Student: What is the target, and where does the binder sit?

Tutor: It is a calcineurin-like phosphoesterase domain-containing protein from Pseudomonadota. The site is mostly loops, with some helix, and mixes charged, polar and aromatic side chains.

Student: The target sequence is: MKIAIITDIHHGPKSHTKETGWDGLPAMEAFVDHANAIGADLVLDLGDHISDSDHATDVRAATEVANALARFNGPRYHVVGNHDVVNLSLADNEDIFGQSMASQVFDLGSARLILWQPDVDIGRPGGFAPTTDALPWLVETLKADTKPAIIATHVPLSGHSQIGNFYFQNNAQFSTYPDHAEVRRAVEATGNAAMWLSGHVHWNTVTPIAGIQHITIQSMSERFTTAPAAANAFAVLEIADGLADLTVHGNDPFHAKLTFGRSGDRPWLSPMGVFGSDEVAAERENA
The starting 92-residue minibinder is: MRLEFLDDLGGEVVIEPIPGNLYQISILVDDDDDDDDDDDEDFIYRVMDKLEEEGIYAEGVQFDYDRENGRDVYSFFVPEEEIDRYLERVSS

In silico complex, binder last:
Amino acid sequence: MKIAIITDIHHGPKSHTKETGWDGLPAMEAFVDHANAIGADLVLDLGDHISDSDHATDVRAATEVANALARFNGPRYHVVGNHDVVNLSLADNEDIFGQSMASQVFDLGSARLILWQPDVDIGRPGGFAPTTDALPWLVETLKADTKPAIIATHVPLSGHSQIGNFYFQNNAQFSTYPDHAEVRRAVEATGNAAMWLSGHVHWNTVTPIAGIQHITIQSMSERFTTAPAAANAFAVLEIADGLADLTVHGNDPFHAKLTFGRSGDRPWLSPMGVFGSDEVAAERENA
Amino acid sequence: MRLEFLDDLGGEVVIEPIPGNLYQISILVDDDDDDDDDDDEDFIYRVMDKLEEEGIYAEGVQFDYDRENGRDVYSFFVPEEEIDRYLERVSS
């Protein structure tokens, strides 16, 4: 199974890149042409289609993104990011992209794709609201089927370190949800997640936790790791024979070969308690 | 010290040396109730563009709020060497 992945395009007049000759439309066309040429089974779009400006501009920019991606010869799955909802409603995004922007699950054969879409509105200076109302659906969906789940969100939930990130190192409250640890533990408890794909943080990371491969994909337009040039990035994920092969193209190339399967089937030891506590001693006696 | 290419950003520019062979370039901008015109990311990227045009690559940015004066604060952390190179280039 081949998944072509694009994220954080930030198309529009306030694009995140000003480099000479870079244009969002040719880059999106090159992505779609590549996805068609390799015979990708689907396109996964992880959100932040646009850099928000005003309602009329945002409608035009989002429509250009949707039209460019619609050239893919196969199914497309879309997630909204925090920039996509500043001047556009969810209903506007649904009309433009031709998809419900509610949380959904899709059967891909050997895996499930879960589009989990908690509120992506981001406040200043506090960041995101907790995912409390959205979390029960995710847990129930994971429990309903033991097929390995790929979870897609705009915002990563791993709590991975932002050390060295141009924007998020000193502004980490904007990098993830305040309840990310609770969400991650609830998902781990189901044993059915295999992988978690996200954008938002504009750099490539792999953070395996409790048998789940947490991955952030580089932005198409960002330059945190490629200045002055845009990253010009997109990814291809190939899943076969219990392995995931991730390739990120562009000016920040990244490659990872990962174990793929239900987290409950992975031989991960539970974290040890505080060293020397009575609780840790009791756990060792019962193991 | 004054970096003339920053003069048209609007707001106050404060430049100070900090540990690690860095300058902290802080830009203080009056808080605006119209949030569709004052996107923090738009301002940050505009400053990044001006720095990069001069061959200066910031190692990071921090957003903060000056409650006493009602101003947004954008602090960029730039290598001293790159600032010194710029100053040499613009001196006659």
């Amino acid at each position: 199974m081949k998944i072509a992945i694009i994220t954080d395009i930030h198309h529009g007049p306030k694009s995140h890149t000003k480099e000479t000759g870079w244009d969002g439309l040719p880059a999106m066309e090159a992505f779609v042409d590549h996805a068609n040429a390799i015979g990708a089974d689907l396109v996964l779009d992880l959100g932040d289609h646009i850099s928000d400006s005003d309602h009329a501009t945002d409608v035009r920019a989002a429509t250009e993104v949707a039209n460019a991606l619609a050239r893919f010869n196969g199914p497309r799955y879309h997630v909204v990011g925090n920039h996509d909802v500043v001047n556009l409603s969810l209903a506007d995004n649904e009309d433009i992209f031709g998809q419900s922007m509610a949380s959904q699950v899709f059967d891909l054969g050997s895996a499930r794709l879960i589009l989990w879409q908690p509120d992506v509105d981001i406040g200043r200076p506090g960041g995101f609201a907790p995912t409390t109302d959205a979390l029960p659906w995710l847990v129930e969906t994971l429990k309903a089927d033991t097929k390995p789940a790929i979870i897609a969100t705009h915002v990563p939930l791993s709590g991975h370190s932002q050390i060295g990130n141009f924007y998020f190192q000193n502004n980490a409250q904007f990098s993830t949800y305040p309840d990310h640890a609770e969400v991650r533990r609830a998902v781990e408890a189901t044993g059915n997640a295999a992988m978690w794909l996200s954008g938002h943080v504009h750099w490539n990371t792999v953070t395996p936790i409790a048998g789940i491969q947490h991955i952030t994909i580089q932005s198409m337009s960002e330059r945190f790791t490629t200045a002055p040039a845009a990253a010009n990035a997109f990814a291809v994920l190939e899943i076969a024979d219990g392995l995931a092969d991730l390739t990120v193209h562009g000016n920040d190339p990244f490659h990872a070969k990962l174990t793929f399967g239900r987290s409950g089937d992975r031989p991960w030891l539970s974290p040890m308690g505080v060293f020397g506590s009575d609780e840790v001693a009791a756990e060792r006696e019962n193991a | 010290m004054r970096l003339e290419f920053l003069d048209d950003l609007g707001g106050e520019v404060v430049i100070e040396p900090i540990p690690g062979n860095l300058y902290q370039i802080s830009i203080l901008v009056d808080d605006d109730d119209d949030d569709d015109d004052d996107d923090d990311e738009d301002f940050i990227y505009r400053v990044m563009d001006k720095l990069e045009e001069e061959g200066i690559y910031a190692e990071g940015v921090q957003f903060d709020y000056d409650r006493e004066n009602g101003r947004d604060v954008y602090s960029f952390f730039v290598p001293e060497e790159e600032i010194d190179r710029y100053l040499e280039r613009v001196s006659s």

Tutor: All structures and binding outcomes here are computed predictions, not experimental measurements.

Student: Do D40P, E53D and F63E weaken or strengthen the association?

Tutor: They strengthen it greatly in the prediction and carry forward. E63 keeps F63's backbone hydrogen bond to target N171, adding a salt bridge to target R124 and a hydrogen bond to Y167. In the binder's first helix, P40 rests against R124 without D40's salt bridge, while D53 gains one to target K18. Both new charge pairs may help.

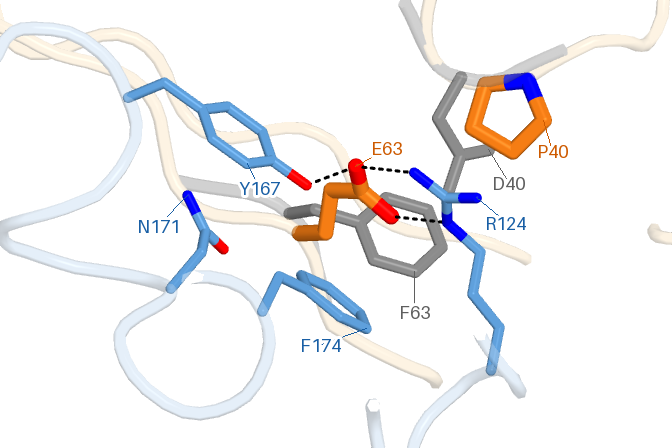
F63E and D40P near target R124 and Y167, with old side chains gray, new ones orange and target residues blue. Here and below, any dashes link polar atoms that lie close in one sampled model; a bond that most other predictions lack is treated as absent in the text.

Student: Where does a design with E52F, E63Q and F77S stand against the best design so far?

Tutor: Far behind, with no reliable predicted placement. The acids that paired with target R223 and R124 are gone, a plausible cause, though shrinking binder F77 could also disturb the fold.

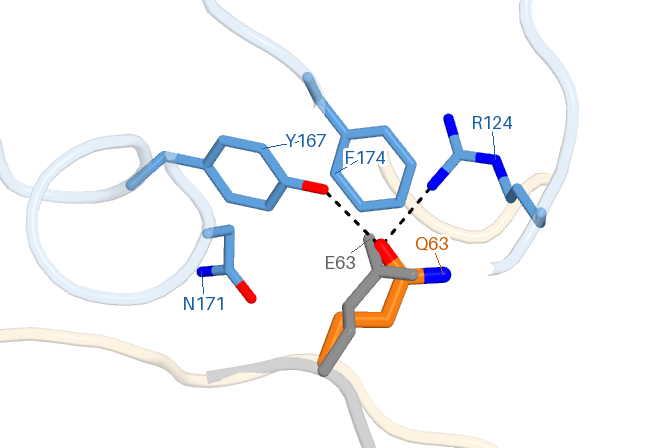
E63Q near target R124, Y167 and N171.

Student: Your verdict on M48L, Q62L and E63F: tighter, looser or the same?

Tutor: Much looser, as modelled, and the docking is uncertain. Binder M48 lay against target F166 and R223, and Q62 against target N170. Phenylalanine cannot replace E63's salt bridge, but any of the three could contribute.

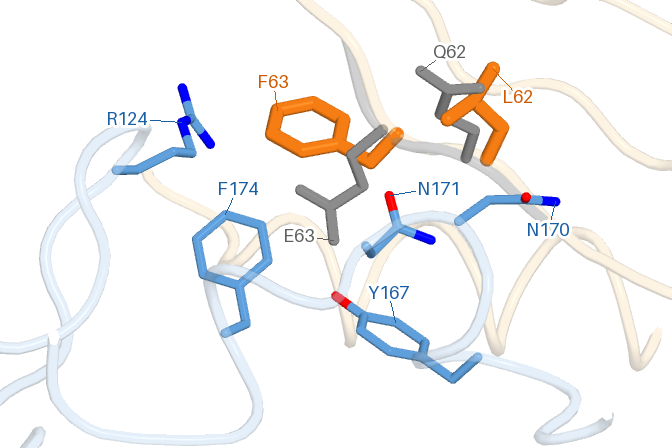
E63F and Q62L near target R124, Y167 and N170.

Student: Should E59Q and Q62K go into affinity maturation?

Tutor: Yes, they are predicted to boost binding, and both stay. In the binder's third strand, K62 retains Q62's contact with target N170 and adds a hydrogen bond to its backbone. Position 59 only grazes target F166 either way. The bond may help, though it does not persist in later models.

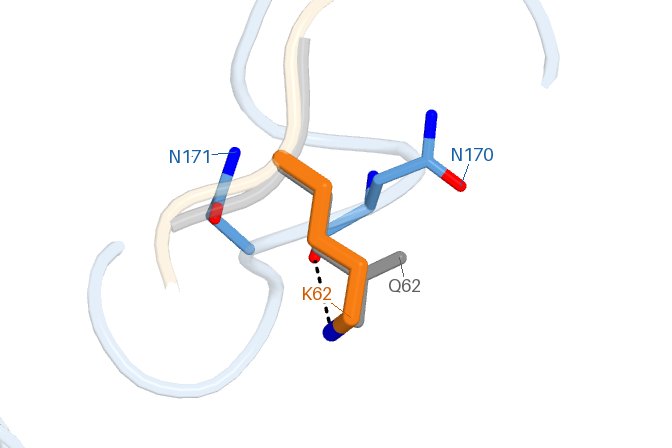
Q62K beside target N170 and N171.

Student: How does a design with G60S, V90I and S91A fare?

Tutor: It fares better in the prediction and becomes the best design so far. Glycine hardly reached target F166; serine sits against it and hydrogen-bonds to target N170. Positions 90 and 91, in the binder's second helix, make no lasting target contact, so serine is the likeliest contributor, though not isolated.

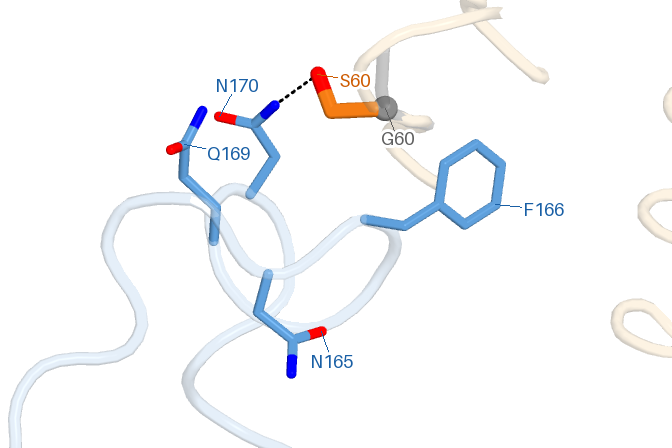
G60S beside target F166 and N170.

Student: Do D49P, E52G and E63K strengthen or weaken binding?

Tutor: They are predicted to weaken it severely, leaving no dependable pose. Binder D49 and E52 both paired with target R223, and lysine would bring a positive charge toward target R124. Proline and glycine may also destabilize the helix.

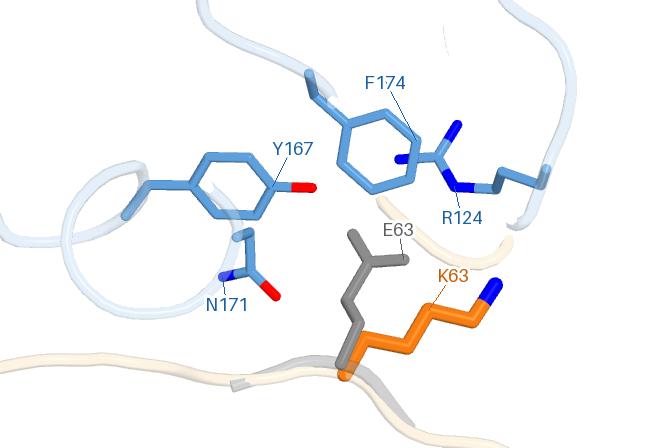
E63K laid onto the earlier design's pose, near target R124 and Y167.

Student: Where do D49E and Q59E leave the design?

Tutor: Far behind in predicted binding. Binder D49 bridged to target R223; the longer E49 instead lies near target E19, a like charge. Salt bridges from binder D42 and D53 to target K14 and K18 also vanish. Position 59 still just brushes target F166, so side-chain length at 49 seems the likelier problem.

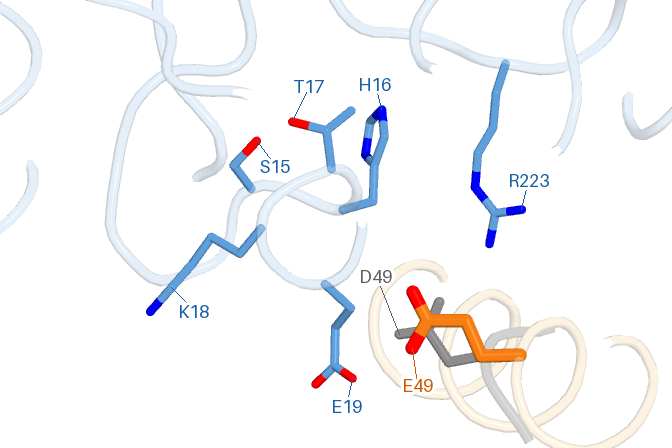
D49E near target K18, E19 and R223.

Student: Tighter, looser or the same with D42E, Y45F and A58I?

Tutor: Much looser, by prediction. Without the hydroxyl, F45 loses hydrogen bonds to target H16 and E222 and settles among F166, E222, R223 and F224. E42 touches target K14 without the former salt bridge, and I58 has no stable contact. Binder E52, Y57 and S60 lose contacts too, suggesting a wider shift.

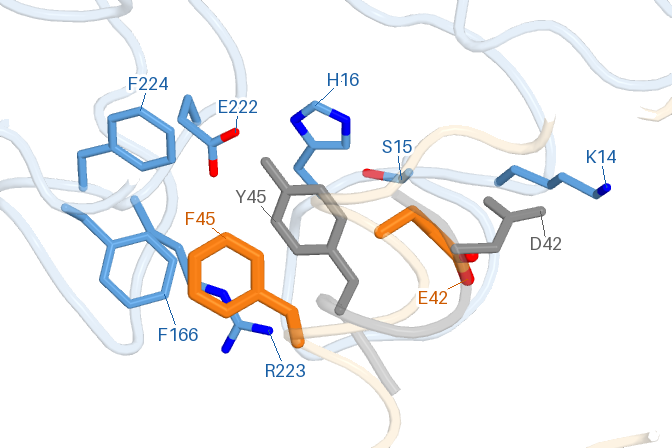
Y45F and D42E near target K14, H16 and E222.

Student: Do P40K, S60L and E63D belong in affinity maturation?

Tutor: No, they are expected to undermine binding badly, and no clear pose emerges. Lysine could repel target R124, which P40 touched. Leucine cannot make serine's hydrogen bond to target N170, and aspartate may be too short for E63's partners.

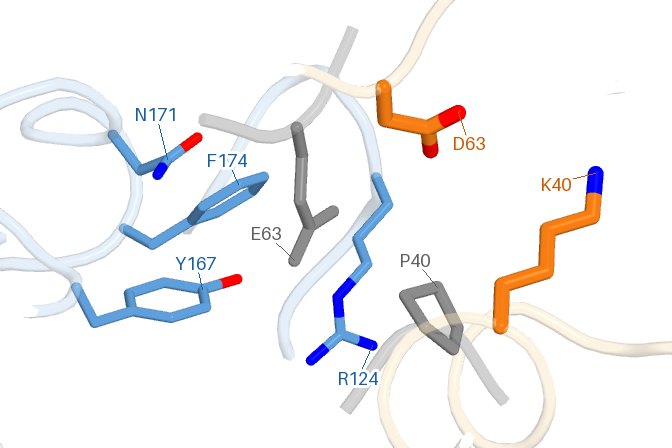
E63D and P40K near target R124 and Y167.

Student: How do E52Q, E63L and F77Y fare?

Tutor: Worse, as computed. Q52 trades a salt bridge to target R223 for a hydrogen bond. L63 still contacts target Y167 and keeps the backbone bond to N171, but loses glutamate's polar links to R124 and Y167. Binder position 77 stays marginal. Packing apparently does not make up for the lost charge pairs.

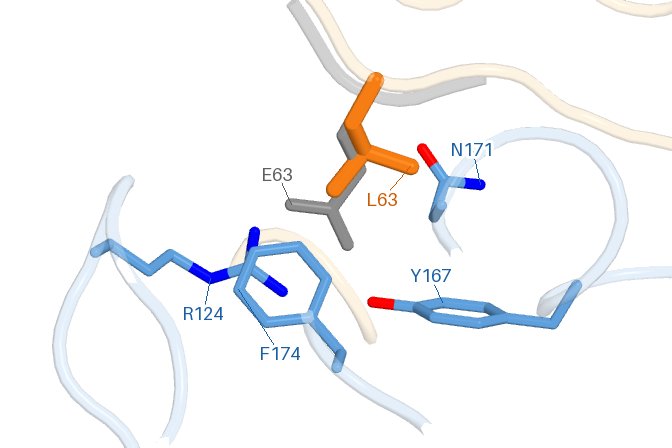
E63L near target R124, Y167 and N171.

Student: Do M48G, A58I and S60D weaken or strengthen the association?

Tutor: They weaken it sharply in the prediction, with no trustworthy placement. Glycine removes the side chain that covered target F166 and R223, while aspartate would put a charge beside that aromatic ring. Binder A58 had little contact to lose.

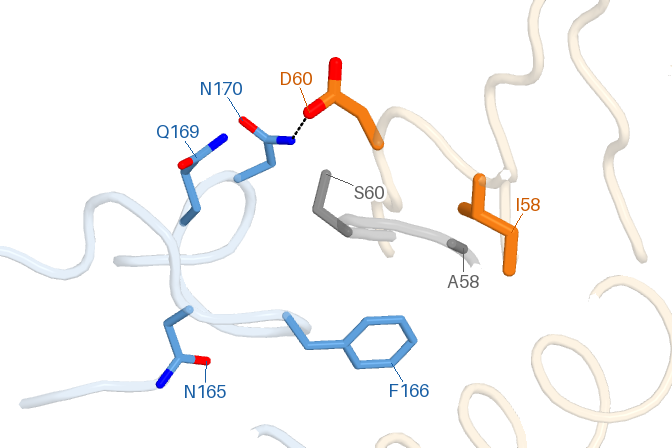
S60D and A58I near target F166 and N170.

Student: Where does a design with Y45F, D49S and E63D stand?

Tutor: Far behind, and its modelled position is unresolved. It removes the hydroxyl that bonded to target H16 and E222, drops an acid facing target R223 and shortens the one facing R124. Their effects cannot be separated.

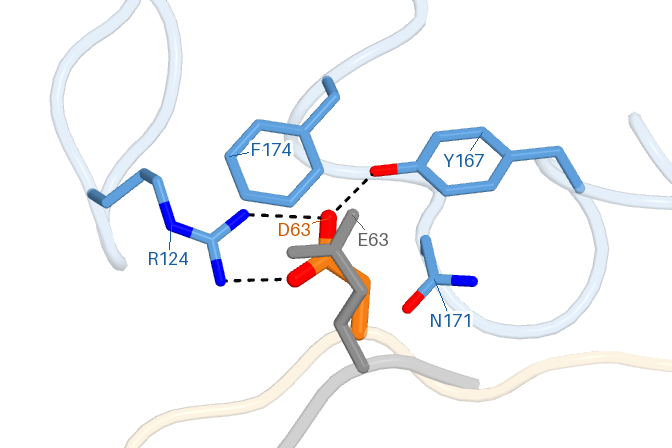
E63D near target R124, Y167 and N171.

Student: What is the verdict on Q59E and S60G?

Tutor: Looser, as predicted. Returning to glycine gives up serine's packing against target F166 and its hydrogen bond to N170, while position 59 remains peripheral. This supports a role for binder S60, although two residues change.

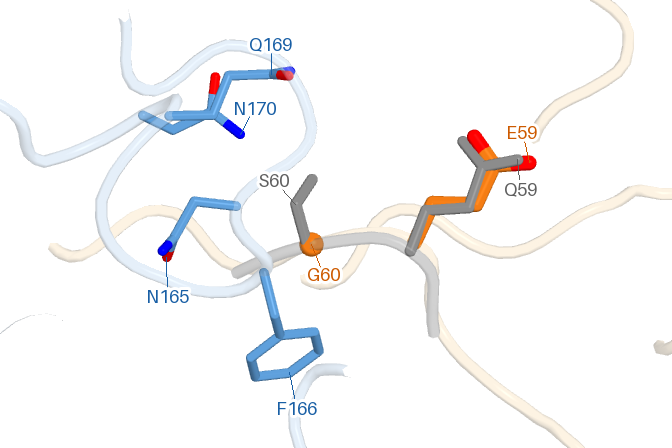
S60G and Q59E near target F166 and N170.

Student: Should D42A and Q59D go into affinity maturation?

Tutor: They are optional: predicted binding is about the same, and the best design so far stands. Alanine loses the salt bridge to target K14, and D59 only skims target F166. Binder Y45's hydrogen bond to target H16 and D53's bridge to target K18 also go. The contacts do not explain why this costs so little.

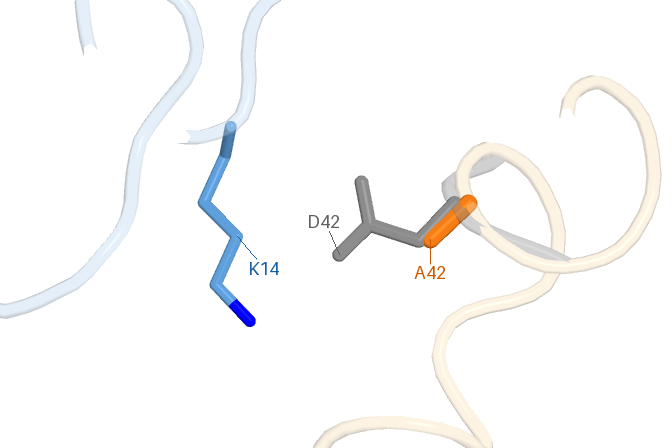
D42A beside target K14.

Student: How do D42L, Q59L and E63K fare?

Tutor: Far worse in the prediction, with no settled pose. Binder positions 42 and 59 have just tolerated other changes, so suspicion falls on the charge reversal facing target R124, though the leucines may matter too.

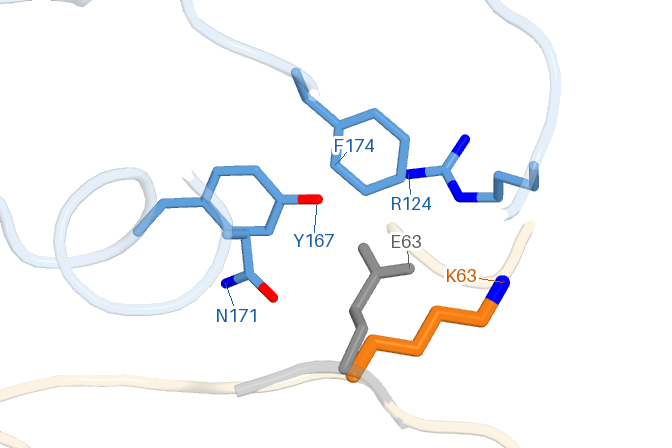
E63K laid onto the earlier design's pose, near target R124 and Y167.

Student: Do E52D and K62Y strengthen or weaken binding?

Tutor: They weaken predicted binding greatly, and the binder cannot be placed reliably. Binder E52 touched target K18 and paired with R223, which a shorter acid may not reach. Tyrosine may also fit poorly where lysine met target N170.

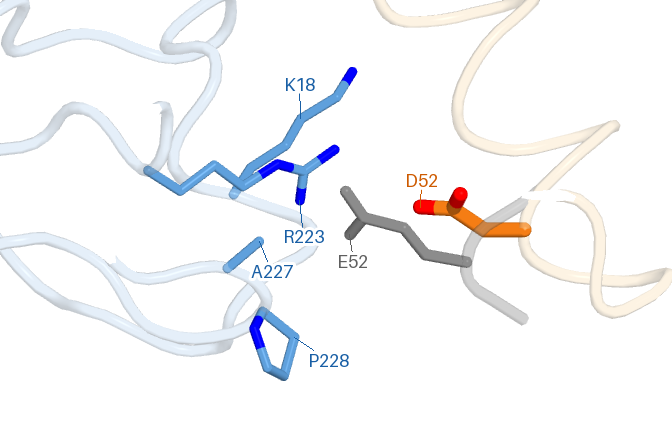
E52D near target K18 and R223.

Student: Which design is best overall?

Tutor: The one carrying D40P, E53D, E59Q, G60S, Q62K, F63E, V90I and S91A. It is predicted to bind far better than the start, with a confidently modelled interface.
Its sequence is: MRLEFLDDLGGEVVIEPIPGNLYQISILVDDDDDDDDDDPEDFIYRVMDKLEDEGIYAQSVKEDYDRENGRDVYSFFVPEEEIDRYLERIAS

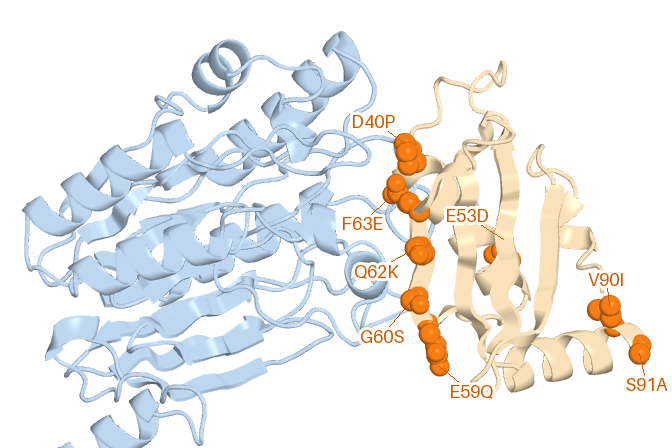
The final complex, with the target pale blue, the binder pale orange and side chains that differ from the start as orange spheres.

Student: So what does this target want from a binder?

Tutor: The predictions favor acids of suitable length facing its arginines: binder E63 for target R124, and binder D49 and E52 for target R223. They also favor Y45's hydroxyl toward target E222, nonpolar M48 against target F166, and small, polar S60 with K62 beside target N170. Binder V61, never varied, pairs its backbone with target F166. Binder positions 42 and 59 look more tolerant.

Because the changes come in groups, these preferences are inferences. The predictions argue against neutralizing, reversing or resizing those three acids, placing bulk or charge at 60, and putting glycine or proline in the middle of the first helix.